The target was the LSU ribosomal protein L7AE from Eubacteriales.

Target sequence: MSGSVFHLLGLSQRAGKTVSGDFAVRENIIKGKVKLLIIAADTSERIKQEYIRIGQSKKVTTKIAFTKHELGSALGKSPRAAVAIMDPNFARGIESLLEGGEA

Starting nanobody, numbered sequentially along its chain: EVQLVESGGGVVQPGGSLRLSCAASGFTFRTLGLHWVRQAPGKGPEWVSSIIVILDLSLYADSVKGRFTISRDNSKNTLYLQMNSLRPEDTALYYCARTDIDARDYFDEFGGFGYSSQGTLVTVSS

Backbone model:
Amino acid sequence: MSGSVFHLLGLSQRAGKTVSGDFAVRENIIKGKVKLLIIAADTSERIKQEYIRIGQSKKVTTKIAFTKHELGSALGKSPRAAVAIMDPNFARGIESLLEGGEA
Amino acid sequence: EVQLVESGGGVVQPGGSLRLSCAASGFTFRTLGLHWVRQAPGKGPEWVSSIIVILDLSLYADSVKGRFTISRDNSKNTLYLQMNSLRPEDTALYYCARTDIDARDYFDEFGGFGYSSQGTLVTVSS
Repeated sequence: MSGSVFHLLGLSQRAGKTVSGDFAVRENIIKGKVKLLIIAADTSERIKQEYIRIGQSKKVTTKIAFTKHELGSALGKSPRAAVAIMDPNFARGIESLLEGGEA
Repeated sequence: EVQLVESGGGVVQPGGSLRLSCAASGFTFRTLGLHWVRQAPGKGPEWVSSIIVILDLSLYADSVKGRFTISRDNSKNTLYLQMNSLRPEDTALYYCARTDIDARDYFDEFGGFGYSSQGTLVTVSS
């Protein structure tokens, strides 16, 4: 199950459909381009609440999952506090697997 | 023990079509994903398309959306790539690949693990 999510995250990165990094994520949420926001569970509570608030302002589906290390590794990058998915198909797939993969 | 055999490549004019096949042995289609990857001369591997098996979800690189269709036939243990409206930039060696639910190397799955075979060459030239 978690391997499937990391697989989709890796595919999304290769397809050019993810952004990570604080400014890039925030900018793309504000621009309305983010379809799914994943916040690492080991991110500080203050920063989680900031991402949640910004995501809510644009009605972005937001999930808290994984560690910063796991998210970074899935993208082939250093640890990431948040990852934004820009494509609706990737977002739907990732969201479904995060919710237990009932299909 | 796991074998993937690609076929269906050839030489075709721009605008033409080809259907690639990937016959699998030694495993069932109960894996995480089935993928097509291509490598143009002098370039690194490029992801083309995938099926995420548990979701039956098909995904495509932007460069091929609307032109290529990935599909599978579980009864024949075969993966397909229907390629329409082919362009010279689609010229490449095409490989199929699989990912396991236990795979730990999520980043390199397209570049390193799935290319255990020779691939099938597609040449699109006028």

All structures and all gains or losses in binding described here were predicted by computation, and none was checked experimentally.

The first design carried the nanobody mutations L57T and Y106W. L57 had only grazed target N89 and G93, while Y106 had rested against target G3, F6 and H7. The design ranked worse than the starting nanobody, which remained the reference. No reliable binding pose emerged, but the larger tryptophan may have fitted poorly against that helix.

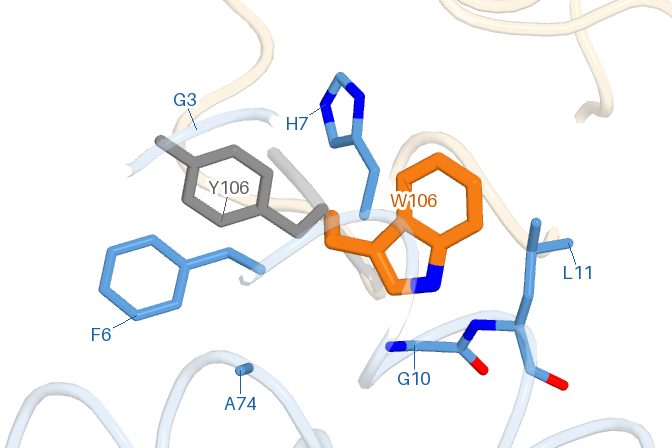
Y106W near target G3, F6 and H7, with the old side chain gray, the new one orange and target residues blue. Each close-up shows one of several predicted models, with close polar atoms joined by dashes; the discussion ignores those that don't recur across predictions.

Next came H35A, L59Y, I101N and Y106H. On the target, H35 had hydrogen-bonded to H7, L59 had lain against N89 and F90, I101 had brushed G3, and Y106 had covered G3, F6 and H7. The combination scored below the reference. Its placement was uncertain, though alanine cannot make the histidine's hydrogen bond, which was one plausible cost.

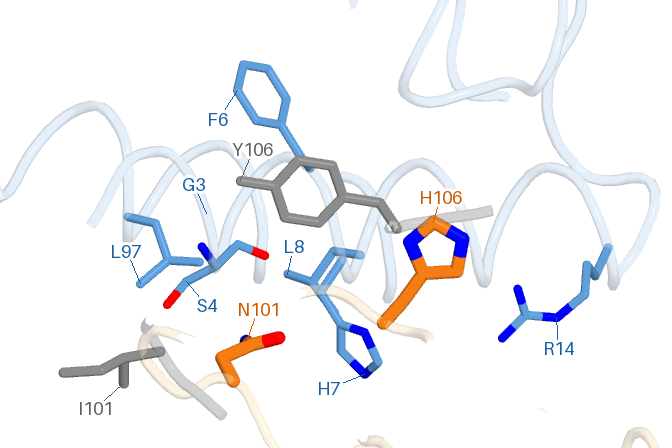
Y106H and I101N beside target G3, F6 and H7.

S50P, I52R, D108I and F110H were tried together. I52 had contacted target L8 and F110 target L11 and R14, with S50 just reaching L11 and D108 just reaching R14. These mutations were predicted to destabilize the complex. No new contacts could be trusted, but a charged arginine would probably be costly to bury against leucine.

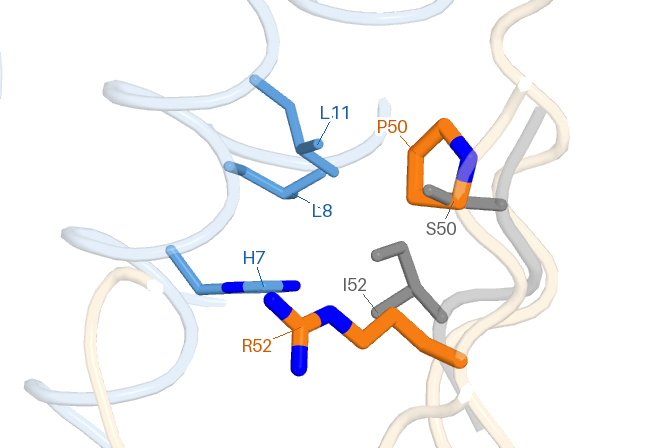
I52R and S50P overlaid on the reference pose, with target H7, L8 and L11.

Another design combined H35D, I52L, L55D and L57V. H35 and I52 had met target H7 and L8, respectively, while L55 had sat against target G93 and L97, with L57 at the edge of that patch. It ranked worse and gave no dependable pose. The aspartates were reasonable suspects, because a carboxylate pays heavily for leaving water without a polar partner.

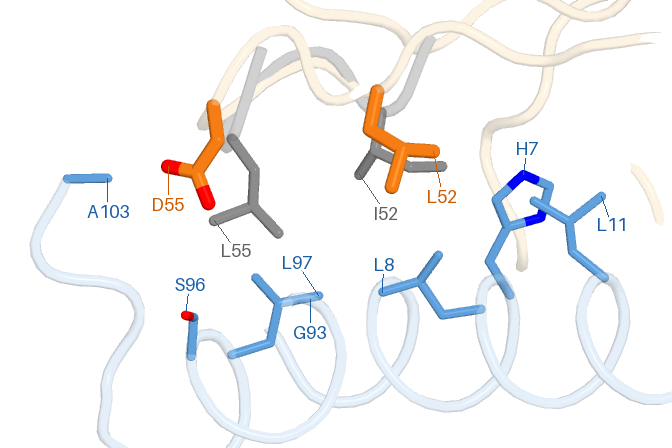
L55D and I52L placed on the reference pose near target L8, G93 and L97.

F107N and F110Y altered the rings around target R14. F107 had made a backbone hydrogen bond to that arginine and also touched target L75 and G76, while F110 had reached target L11 as well. The design ranked about level with the reference and was not kept. N107 retained only G76, and Y110 had no persistent contact, suggesting that neither phenylalanine was essential here.

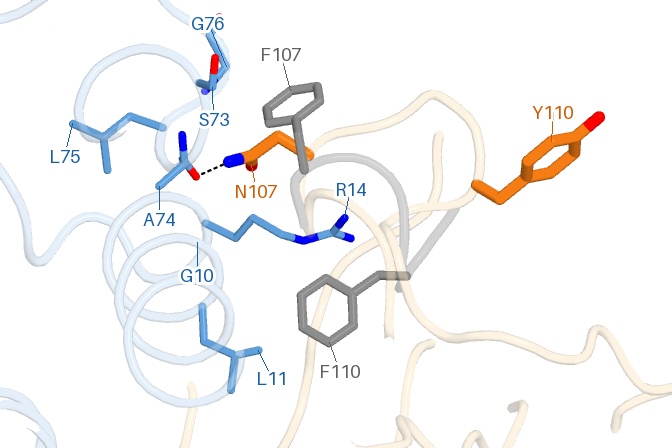
F107N and F110Y with target L11, R14, L75 and G76.

L32E and L59W replaced leucines that had leaned on the target, the first at S4 and the second at N89 and F90. The pair scored below the reference. The binding geometry was unresolved, so either the added charge or the added bulk could have been responsible.

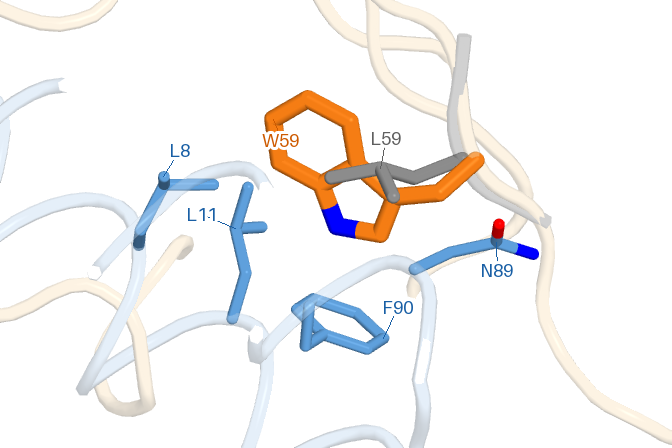
L59W superimposed on the reference pose beside target N89 and F90.

H35Y and L59F changed the residue hydrogen-bonded to target H7 and the one lying against target N89 and F90. The prediction was a less stable complex, with no clear pose. Every aromatic replacement of L59 had now appeared in a poorer design, hinting at limited room, although none was tested alone.

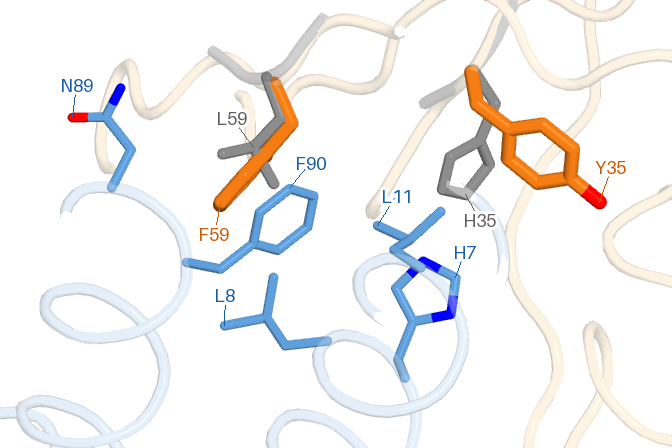
L59F and H35Y overlaid on the reference pose, with target H7, N89 and F90.

I54Y and T99W followed. I54 had skimmed target L97, and T99 had touched and hydrogen-bonded to target H7. The ranking was essentially unchanged, so the reference stayed. Y54 now pressed against L97, W99 against target S4 and H7, and binder L55 against target S96. However, the hydrogen bonds from binder positions 99 and 107 disappeared, as did the packing of binder L32 and I52. The gains and losses probably offset each other.

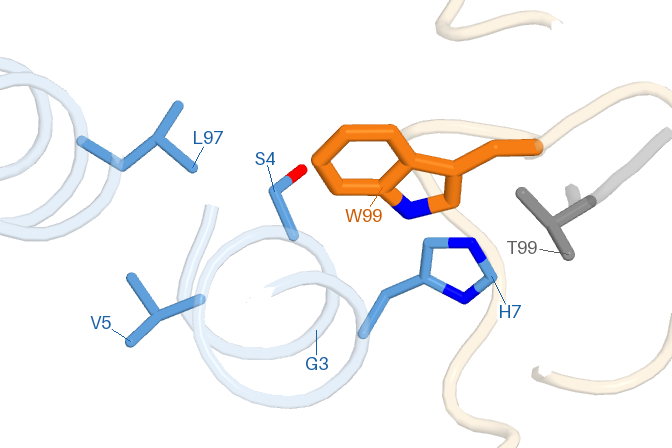
T99W beside target S4 and H7.

The next design introduced T31I, L34M, R104E and F107Y. Of the old residues, only F107 had engaged the target consistently, at R14, L75 and G76. This design ranked worse. It could not be placed with confidence, and the contacts did not reveal which mutation mattered.

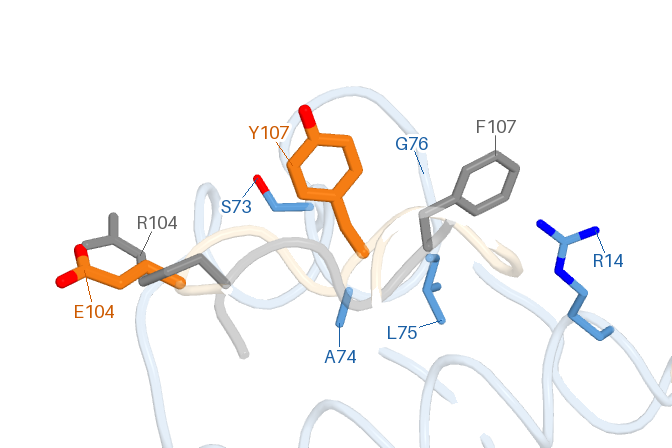
F107Y and R104E laid onto the reference pose near target R14, L75 and G76.

L55H, L59Q, T99S and F110M all fell within the interface. On the target, L55 had met G93 and L97, L59 had met N89 and F90, T99 had bonded to H7, and F110 had spanned L11 and R14. Together they were predicted to destabilize the complex. No firm pose was available, but polar replacements for the leucines may have covered the hydrophobic surface less well.

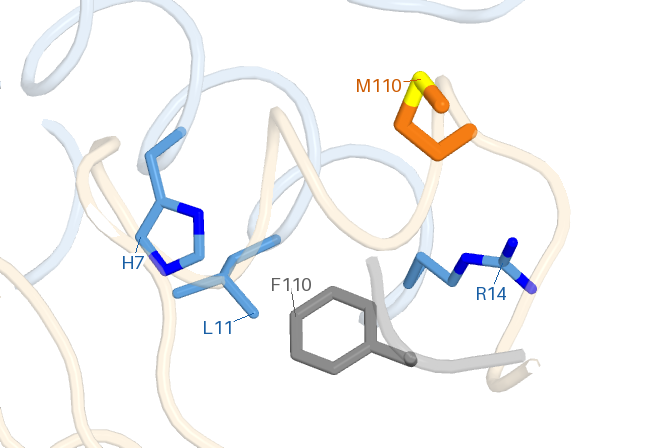
F110M set onto the reference pose, with target H7, L11 and R14.

L32F, A103S, D105P and F107Y came next. L32 had touched target S4, A103 and D105 had lacked lasting contacts, and F107 had lain against target R14, L75 and G76. The design ranked far better and became the reference.

F32 reached across target S4, H7 and L8, and P105 settled against target F6. Binder D100, I101 and S103 gained backbone hydrogen bonds to target H7. Meanwhile, Y107 held no steady contact, binder T99 lost its packing with H7, and binder F110 left target L11. The phenyl ring plausibly filled space that leucine could not, while proline, which restricts backbone motion, may have shaped the loop around H7. The gain could not be assigned to any one mutation.

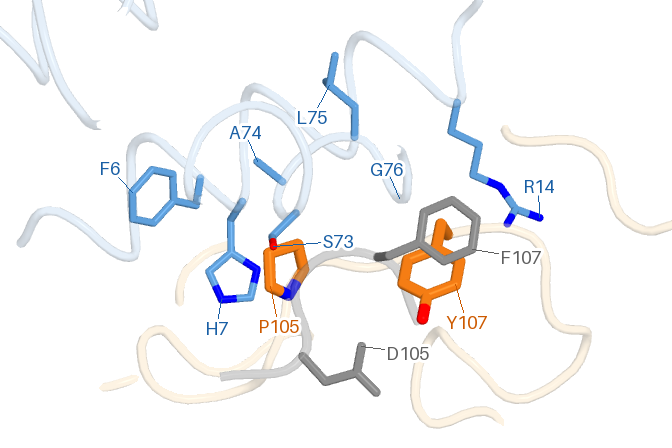
F107Y and D105P with target F6, H7, R14 and L75.

On this new background, F32L restored the original leucine, accompanied by S58T. F32 had spanned target S4, H7 and L8, whereas S58 had no regular partner. The design scored far below the reference. Neither new residue held a target contact, and the backbone hydrogen bonds from binder D100, I101 and S103 to H7 vanished. The ring therefore seemed to support the loop's position too, although an effect of S58T could not be excluded.

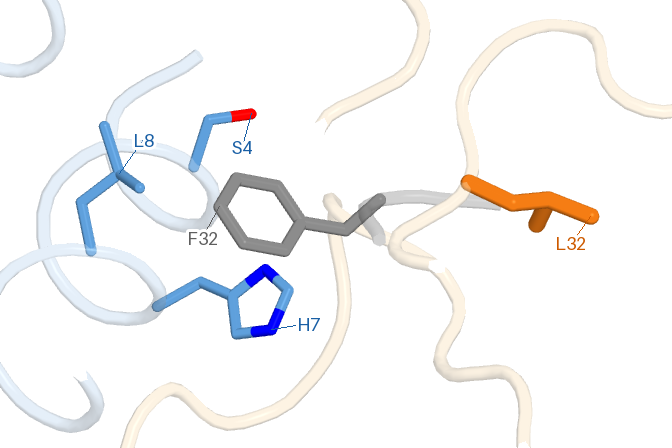
F32L beside target S4, H7 and L8.

F32H and D100H changed that same ring and a residue with a backbone hydrogen bond to target H7. They were predicted to destabilize the complex greatly, and the pose became uncertain. Histidine is aromatic but smaller and more polar than phenylalanine, so it may have suited target L8 poorly.

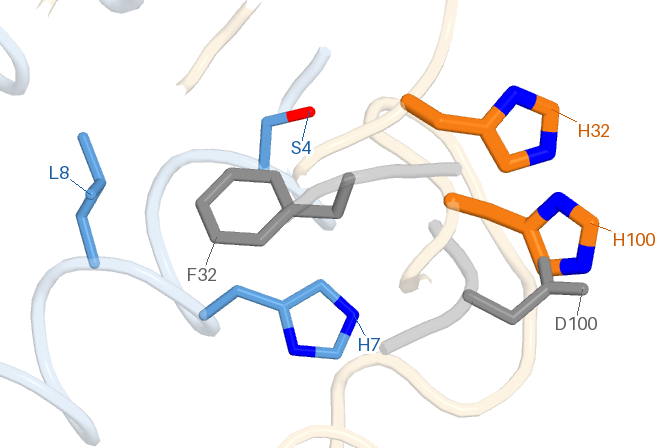
F32H and D100H with target S4, H7 and L8.

F32N was paired with R104Y, replacing the ring on target S4, H7 and L8 and an arginine that had only brushed H7. The result ranked far worse, without a convincing pose. A short, polar amide probably could not replace the broad nonpolar face of phenylalanine.

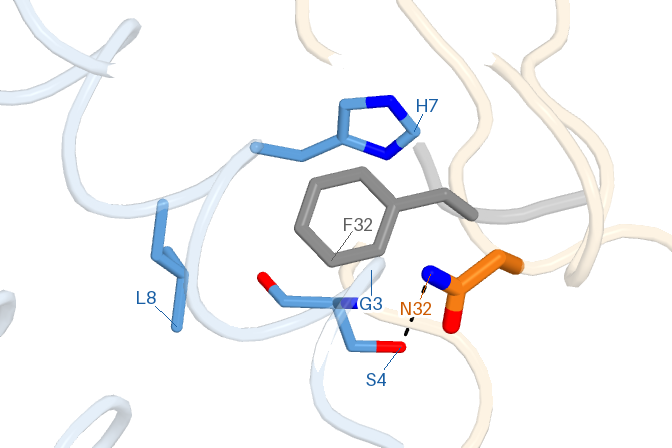
F32N near target G3, S4, H7 and L8.

F32Y and Y106F added a hydroxyl to one ring and removed it from another. F32 had its contacts with target S4, H7 and L8, while Y106 in this reference merely grazed target G10. The pair scored far below the reference and could not be positioned reliably. Position 32 may have lacked room or a partner for the hydroxyl, though Y106F could also have contributed.

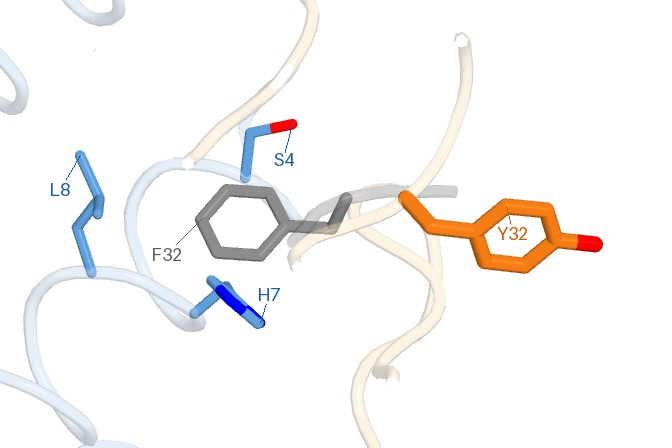
F32Y with target S4, H7 and L8.

L57D, I101Q, R104N and P105I were then combined. I101 had made a backbone hydrogen bond to target H7, and P105 had rested on target F6. L57 had lightly touched target N89 and G93, as R104 had H7. A much less stable complex was predicted, with no trustworthy geometry. Losing proline may have loosened the loop, among other possible costs.

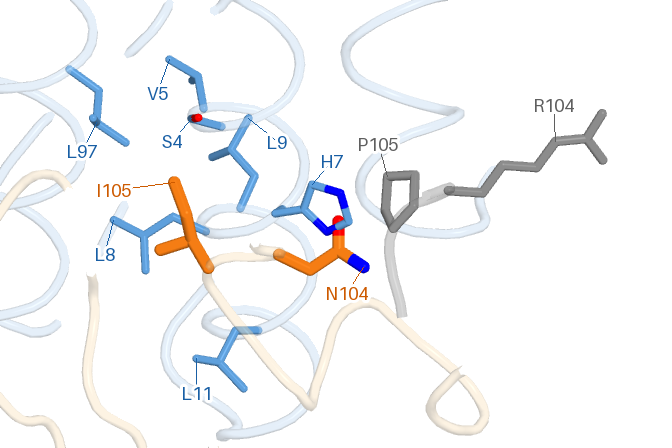
P105I and R104N overlaid on the reference pose near target S4, H7 and L8.

F29G and E109I involved peripheral residues: F29 had no sustained target contact, and E109 had just reached target R14. The design ranked better, and both mutations passed into the reference. G29 still lacked a steady contact, and I109 only skimmed target L11. A nonpolar side chain may have suited that leucine, but such slight contacts did not explain the gain.

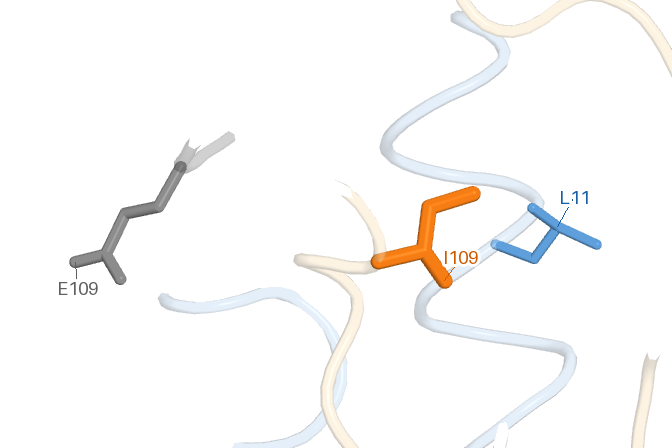
E109I beside target L11, with the previous binder laid onto the new pose.

S50K and P105Q replaced a serine that had grazed target L11 and the proline that now lay against target F6 and H7. This design scored far below the reference and yielded no credible pose. Lysine may have brought charge and bulk too close to the leucine, while glutamine would have removed the backbone restraint.

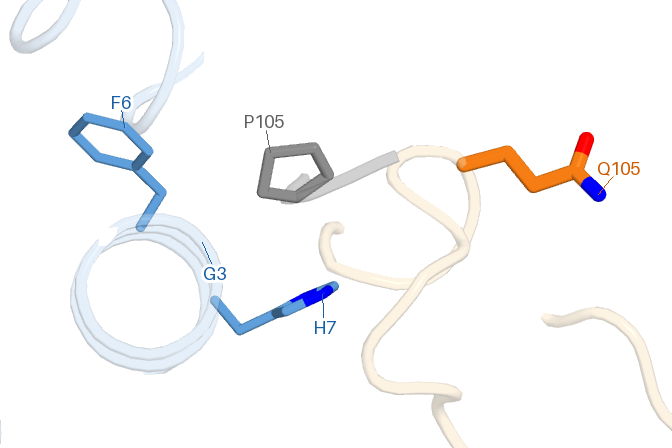
P105Q superimposed on the reference pose, with target G3, F6 and H7.

The best design therefore carried F29G, L32F, A103S, D105P, F107Y and E109I. It ranked far better than the starting nanobody, and its interface was predicted with moderate confidence.

Final sequence: EVQLVESGGGVVQPGGSLRLSCAASGFTGRTFGLHWVRQAPGKGPEWVSSIIVILDLSLYADSVKGRFTISRDNSKNTLYLQMNSLRPEDTALYYCARTDIDSRPYYDIFGGFGYSSQGTLVTVSS

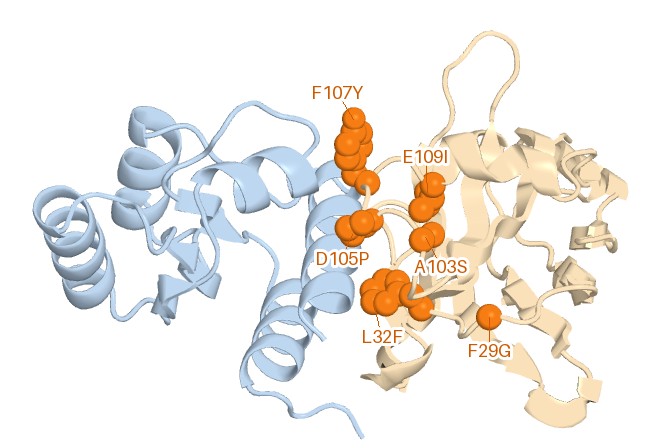
The whole final complex, with the target pale blue, the binder pale orange and side chains that differ from the start as orange spheres.

Overall, the predictions favored a binder that fitted closely around the target helix bearing S4, F6, H7 and L8. Phenylalanine at binder position 32 had the strongest support, since designs replacing it with leucine, histidine, asparagine or tyrosine all ranked far worse, albeit each with a second mutation. Nearby, the favored loop placed P105 against target F6 and H7 and kept a backbone hydrogen bond between D100 and H7.

Hydrophobic binder side chains carried much of the remaining modelled interface: W47 on target L11, A15 and F90, I52 on target L8, I54 and L55 around target L97, and L59 on target N89 and F90. Binder D62 and K65 formed salt bridges with target K17 and D87, respectively, although neither they nor W47 were varied. In the final model, binder Y107 touched target L75 and G76 and binder F110 touched target R14, but these positions had seemed more tolerant of change.

The predictions disfavored designs that put charge at binder positions 50, 52 or 55, placed an aromatic ring at 59, or replaced H35 or P105. Because those mutations always came with others, each warning remained an inference.